# Side-chain swaps in a minibinder against a Dabb family protein

The target was a Dabb family protein from Candidatus Faecousia sp.

Target sequence: MLRHIVCWKLKGTAEEQERVVCRFREMMDDLQKILPEILSCSIGVNLHEGEEAFDLCVDETFADQPTLEYYLYYPDHVAIRDYMSASSYDKMVFDFLY

Starting binder sequence: GFKIFIRKYDKNGKLLSPTVLDPEKEGIDYFEGSDEEIARNMANFIIEELPNVELESDYEKAILTVFDFDSKKVYEYDFPPFKKKPQ

This is the structural model for those sequences.
């Protein structure tokens, strides 16, 4: 099993960030409906505060690395990635086998 | 650029680990034309010239998928089932 964790620091006001979070949840929900490769998906807003805190996190599970790769290149995911890239100023990615 | 997958399913319809193909590593990054023409030619080469490539798993159904990640387009082709060796 592979766990794919991504976190962002979001641009803008609290209201603008809330809209990004809502849109991200919608796009990921739609993607989960069409990609059985996504075994699980949890989306969270960080409760921790501070200069070093990321704002938004997604935590996904895949069967293996080739399955994650298919997901990463899938066009609807690329569209989500581009949206998040435009909406954020920092990103962390952490992939591990378990 | 292009990334190629063979998305595979077993006889119960369960999704299996895909086969990943890199056009450069497969020696098929030389086709020219529109993005659609390139994808079609790469897919045809894989289907016609690589049907004997042993895949890591048995499968019942497969879809050859060519992702054009610059244009965010996907091209899908039916991929032949795993060939059995002669008796």

All structures and outcomes were computed rather than measured, and real binding may differ.

## Step 1: S17N

S17N lengthened the binder's loop residue Ser17, which hydrogen-bonded to target Asp64. Against the starting design, the initial baseline, the swap was predicted to be far worse. No reliable bound arrangement emerged, possibly because asparagine could not reproduce the short hydroxyl's geometry.

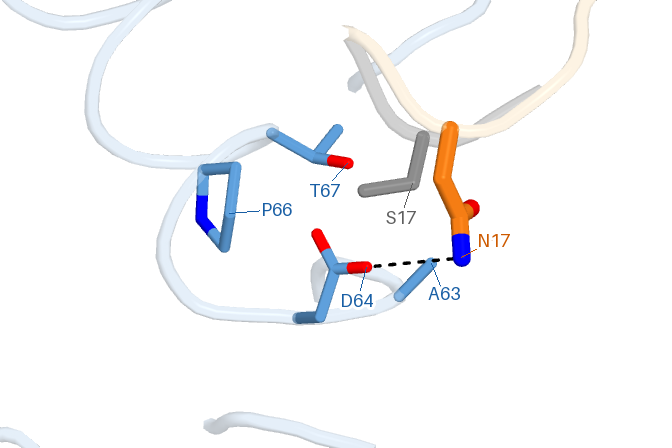
S17N is shown near target Ala63, Asp64, Pro66 and Thr67, with the old side chain gray, the new one orange and target residues blue. These views use one predicted model apiece and draw its polar contacts as dashes; a bond that most other predictions lack is treated as absent in the text.

## Step 2: L15E/F67T

L15E/F67T replaced the binder's Leu15, in a loop against target Pro36 and Glu37, and Phe67, on strand 3 against target Tyr70, Tyr73, Tyr74 and Pro75. With these swaps, the binder was predicted to grip far worse. Its position became uncertain. Both swaps removed hydrophobic surface, and either could have been responsible.

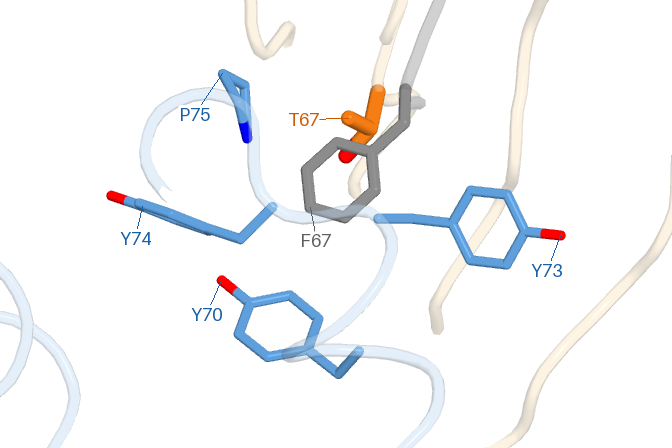
F67T is shown with target Tyr70, Tyr73, Tyr74 and Pro75.

## Step 3: L15Y/F69M

L15Y/F69M changed two binder loop residues: Leu15, beside target Pro36 and Glu37, and Phe69, resting on target Tyr73. Introducing the pair was expected to weaken binding, so the baseline stood.

Tyr15 left Pro36, touched target Glu37, Ala63 and Thr67, and hydrogen-bonded to Thr67. Met69 still met Tyr73, and binder Arg7 gained a hydrogen bond to target Tyr70. The added bonds perhaps failed to repay the lost proline contact or aromatic packing.

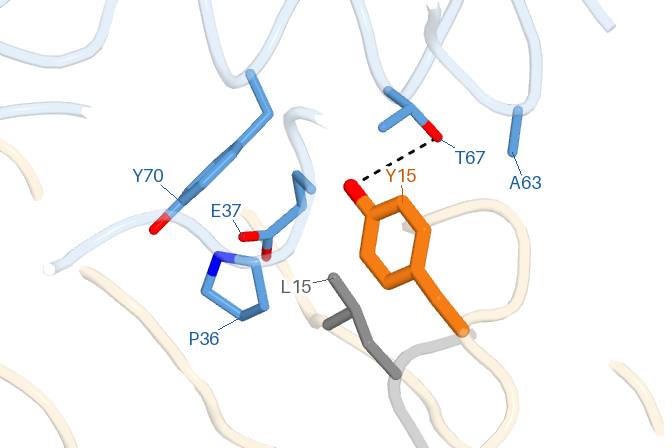
L15Y is shown with target Pro36, Glu37, Ala63, Thr67 and Tyr70.

## Step 4: T65L

T65L replaced binder Thr65, which lay on strand 3 against target Tyr70. With leucine in place, predicted binding rose, and the variant became the baseline. Leu65 only grazed Tyr70, while binder Lys72 gained contact with target Ala79. These contacts explained little, though a nonpolar side chain may have better suited the aromatic surroundings.

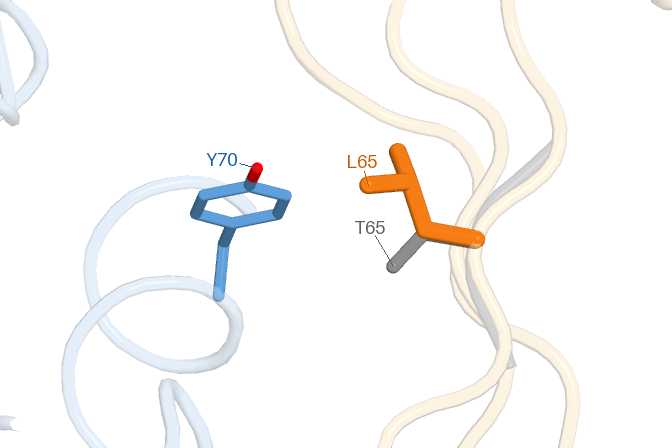
T65L is shown with target Tyr70.

## Step 5: K3M/P18W

K3M/P18W altered the binder's Lys3, on strand 1, and Pro18, in a loop. Lys3 formed a salt bridge with target Glu69 and leaned on Tyr73, while Pro18 met target Pro66 and Thr67. Relative to the baseline, the pair was computed to be far worse. No dependable complex resulted, plausibly because of the lost charge pair, the bulk of tryptophan, or both.

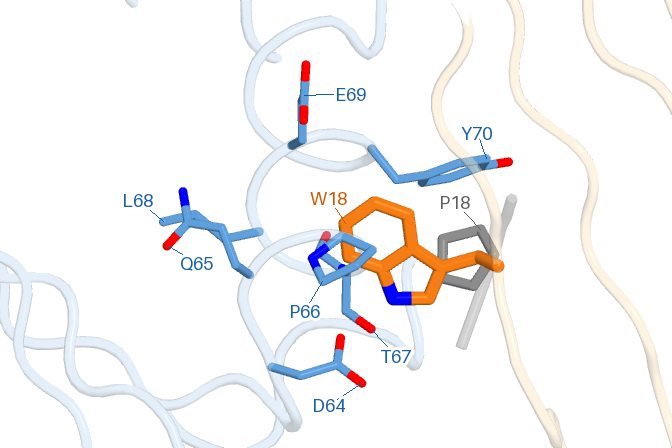
P18W is overlaid on the earlier design's pose, with target Asp64 through Tyr70.

## Step 6: K72V

K72V shortened binder Lys72, on strand 4, which touched target Pro75, Val78 and Ala79 and formed a salt bridge with Asp82. With valine, the binder's predicted grip was about the same, and lysine was retained. Val72 touched only Pro75 and Val78. The salt bridge therefore seemed dispensable, as charge pairs exposed to water often are.

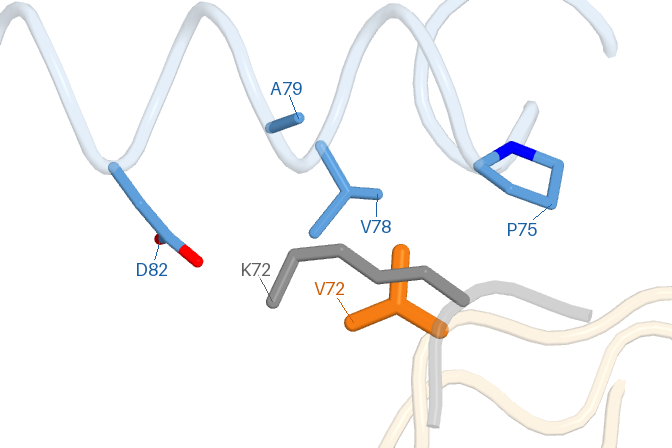
K72V is shown with target Pro75, Val78, Ala79 and Asp82.

## Step 7: R7P/K72A

R7P/K72A replaced binder Arg7, on strand 1, which formed a salt bridge with target Glu37 and lay against Tyr70, and trimmed binder Lys72, the partner of target Asp82. Introducing both was expected to weaken binding greatly. The binder could not be placed with confidence. Since position 72 had tolerated valine, the likelier cause was proline, which removed a charge and tends to disrupt strands.

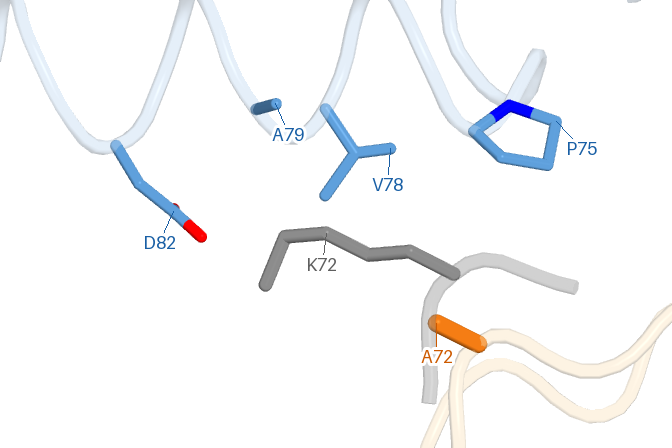
K72A is shown with target Pro75, Val78, Ala79 and Asp82.

## Step 8: R7M

R7M changed only binder Arg7, the contact for target Glu37 and Tyr70. With methionine in place, predicted binding fell sharply. No convincing complex formed. Methionine is long and compatible with strands but uncharged, which suggested that arginine's charged tip was what mattered.

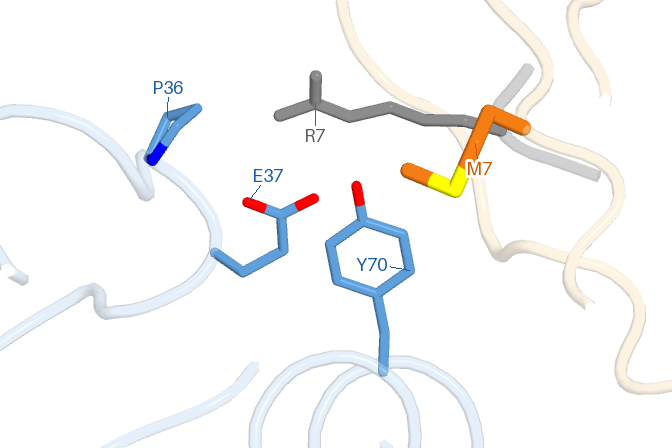
R7M is overlaid on the earlier design's pose, with target Pro36, Glu37 and Tyr70.

## Step 9: F67M/V74K

F67M/V74K changed the binder's Phe67, which covered target Tyr70, Tyr73, Tyr74 and Pro75, and Val74, on strand 4 against target Pro75. Compared with the baseline, the pair was predicted to be better, and both swaps were carried forward.

Met67 kept the tyrosine contacts but gave up Pro75, while binder Lys74 lay against target Tyr74 and Pro75. Flexible methionine may have fitted among the rings, or lysine's long hydrocarbon stem may have extended the packing. Neither swap was tested alone.

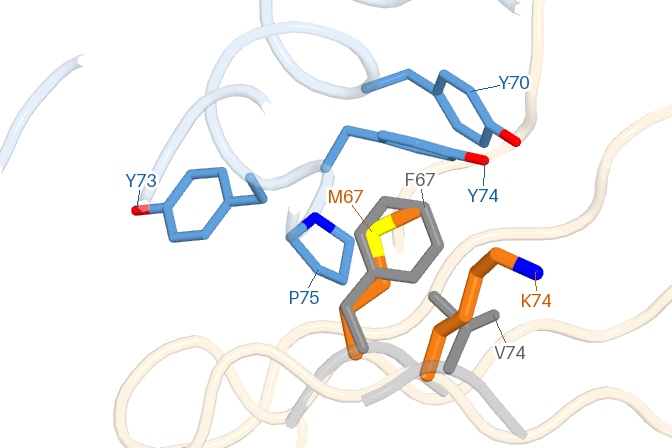
F67M/V74K is shown with target Tyr70, Tyr73, Tyr74 and Pro75.

## Step 10: M67E/K74F

M67E/K74F replaced binder Met67, among the target tyrosines, and binder Lys74, beside target Tyr74 and Pro75. With these swaps, the binder was modelled as gripping far worse.

Glu67 touched only target Tyr73, although Phe74 reached target Tyr70, Tyr74 and Pro75. Binder Lys72 also lost its packing against target Asp82. The cost of burying a carboxylate among aromatic rings was a plausible cause, though phenylalanine could have contributed.

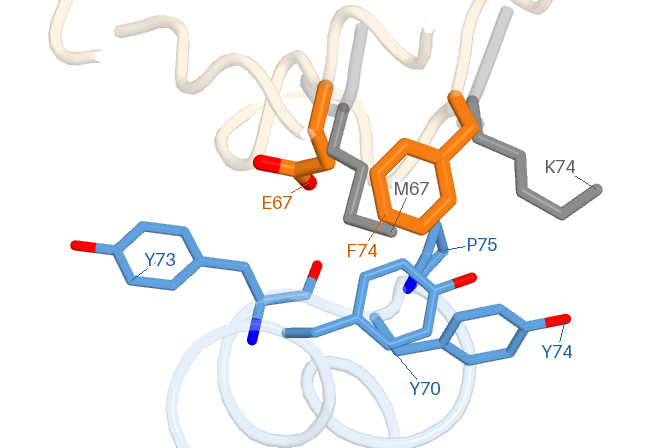
M67E/K74F is shown with target Tyr70, Tyr73, Tyr74 and Pro75.

## Step 11: P18T/V20R

P18T/V20R altered the binder's Pro18, against target Pro66 and Thr67, and Val20, on strand 2 against the same Pro66. Making both swaps was expected to weaken binding severely. The binding geometry was left unresolved. This patch may have needed compact nonpolar partners, or the loop may have relied on proline's rigidity.

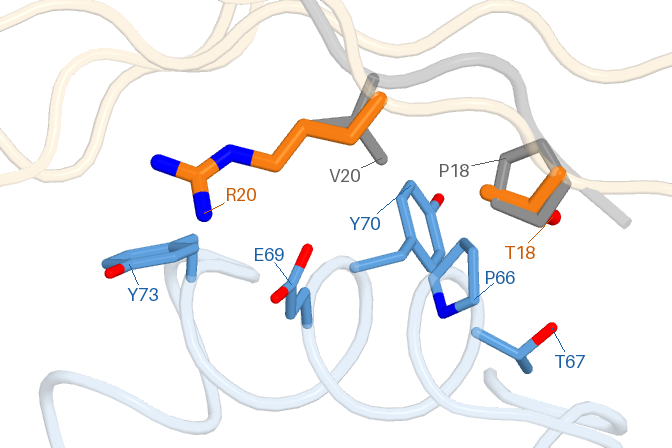
P18T/V20R is shown with target Pro66, Thr67, Glu69, Tyr70 and Tyr73.

## Step 12: M67F/K72G

M67F/K72G restored phenylalanine where binder Met67 met the target tyrosines, and removed the side chain of binder Lys72, then touching target Val78, Ala79 and Asp82. With both in place, predicted binding stayed about level, and the baseline was unchanged.

Phe67 regained target Pro75, which Gly72 scarcely reached. Unless opposing effects cancelled, position 67 accepted either large hydrophobic residue and position 72 contributed little.

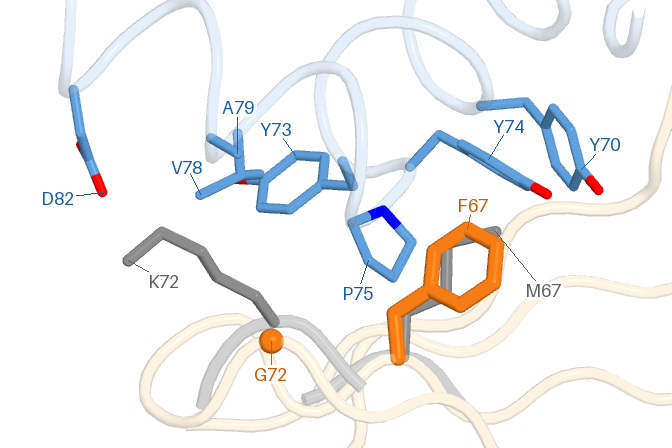
M67F/K72G is shown with target Tyr70, Tyr73, Tyr74, Pro75, Val78, Ala79 and Asp82.

## Step 13: R7N

R7N put a short, neutral amide where binder Arg7 met target Glu37 and Tyr70. Against the baseline, it was predicted to be far worse. No trustworthy placement was found. Polarity alone apparently could not replace arginine's reach and charge.

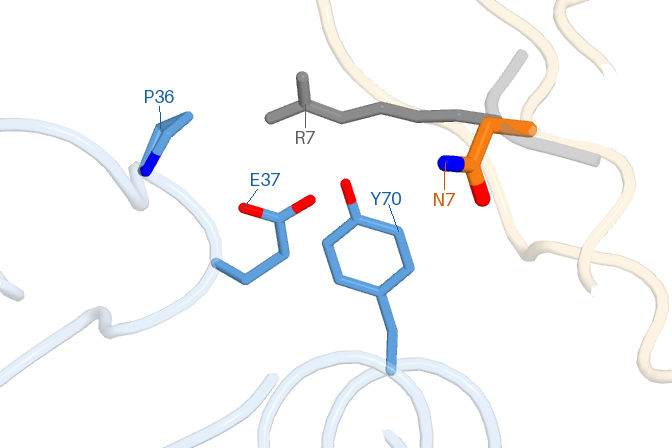
R7N is overlaid on the earlier design's pose, with target Pro36, Glu37 and Tyr70.

## Step 14: Y30G/F69Y

Y30G/F69Y changed two binder loop residues: Tyr30, which had no consistent target contact, and Phe69, which rested on target Tyr73. With this pair, the binder was predicted to grip better, and it became the baseline.

Tyr69 kept Tyr73, added target Val78 and Arg81, and hydrogen-bonded to Arg81. Gly30 made no lasting contact, and binder Lys3 lost its packing on target Glu69 but kept the salt bridge. The new hydroxyl offered the simplest explanation, although an indirect effect of Gly30 was not excluded.

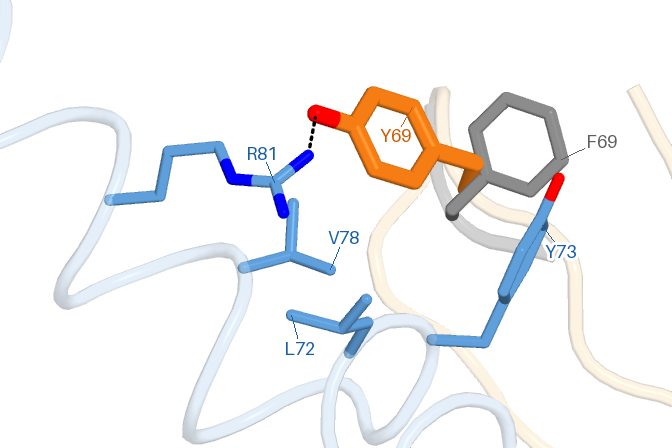
F69Y is shown with target Leu72, Tyr73, Val78 and Arg81.

## Step 15: K3E/K72R

K3E/K72R reversed the charge of binder Lys3, which met target Glu69 and Tyr73, and preserved that of binder Lys72, paired with target Asp82. Introducing the pair was expected to weaken binding greatly.

Glu3 still touched Tyr73 but lost the salt bridge, whereas Arg72 kept all of lysine's contacts. Placing a negative charge near target Glu69 was thus the likelier cause.

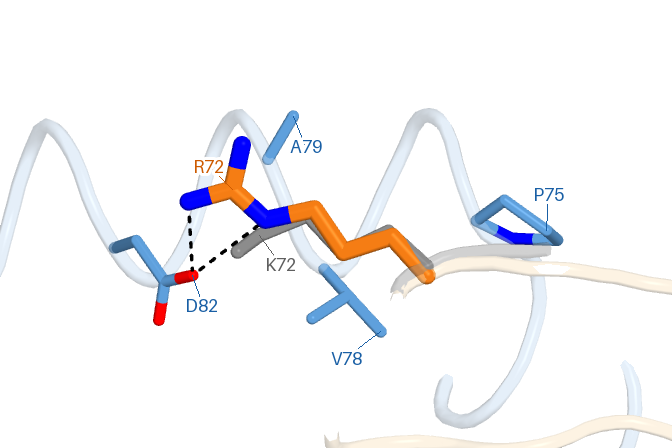
K72R is shown with target Pro75, Val78, Ala79 and Asp82.

## Step 16: P18V/Y69L

P18V/Y69L replaced the binder's Pro18, on target Pro66 and Thr67, and Tyr69, on target Tyr73, Val78 and Arg81. With both in place, computed binding fell steeply. No clear docking arrangement remained. Valine may have altered the loop's shape, and leucine lacked tyrosine's ring and hydroxyl, but the effects could not be separated.

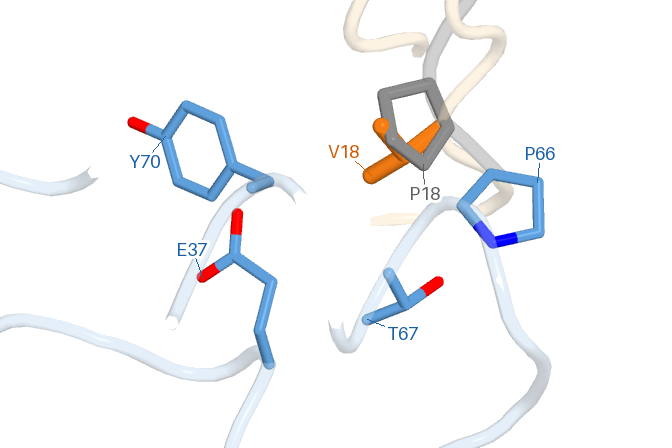
P18V is shown with target Glu37, Pro66, Thr67 and Tyr70.

## Step 17: R7P/K72I

R7P/K72I replaced binder Arg7 and Lys72, the salt-bridge partners of target Glu37 and Asp82, respectively. Relative to the baseline, the pair was predicted to be far worse. The binder had no well-defined position on the target, as with every other replacement of Arg7, which implicated proline more than isoleucine.

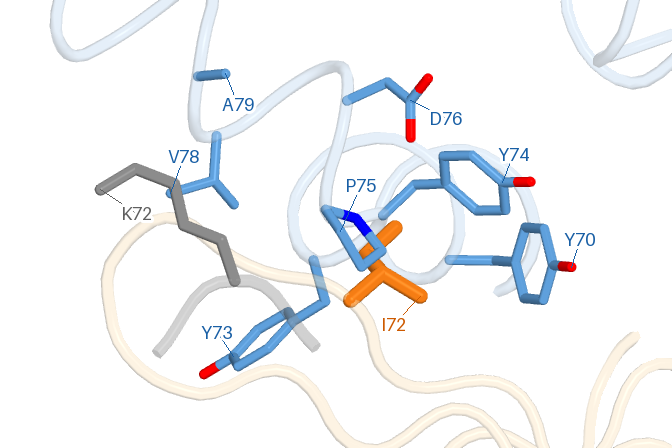
K72I is overlaid on the earlier design's pose, with target Tyr70, Tyr73, Tyr74, Pro75, Asp76, Val78 and Ala79.

## Y30G/T65L/F67M/F69Y/V74K

The best design combined the swaps from steps 4, 9 and 14, and was predicted to bind far better than the start, with a confidently modelled interface.

Final binder sequence: GFKIFIRKYDKNGKLLSPTVLDPEKEGIDGFEGSDEEIARNMANFIIEELPNVELESDYEKAILLVMDYDSKKKYEYDFPPFKKKPQ

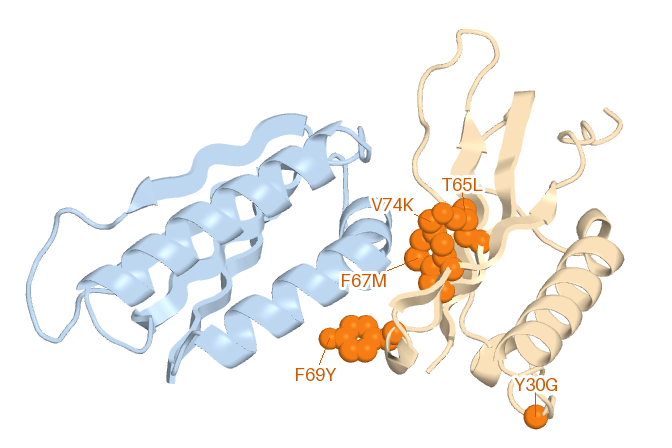
The final complex is shown with the target pale blue, the binder pale orange and the side chains changed by Y30G/T65L/F67M/F69Y/V74K as orange spheres.

The predictions favored hydrophobic cover for target Tyr70, Tyr73, Tyr74 and Pro75, supplied by binder Phe5, Leu65, methionine or phenylalanine at 67, and probably the stem of Lys74. Tyrosine at binder position 69 extended this patch to target Val78 and Arg81. Around it, the favored binder had arginine at 7 for target Glu37, a positive charge at 3 for target Glu69, and serine at 17 for target Asp64. Nonpolar binder residues covered the other contacted target prolines, with Leu15 on Pro36, and Pro18 and Val20 on Pro66. Binder position 72 appeared tolerant despite its salt bridge.

The predictions argued most directly against replacing binder Arg7 or putting asparagine at 17. On the weaker evidence of paired swaps, they also disfavored replacing binder Pro18, losing the aromatic ring at 69, and placing glutamate at 3, 15 or 67.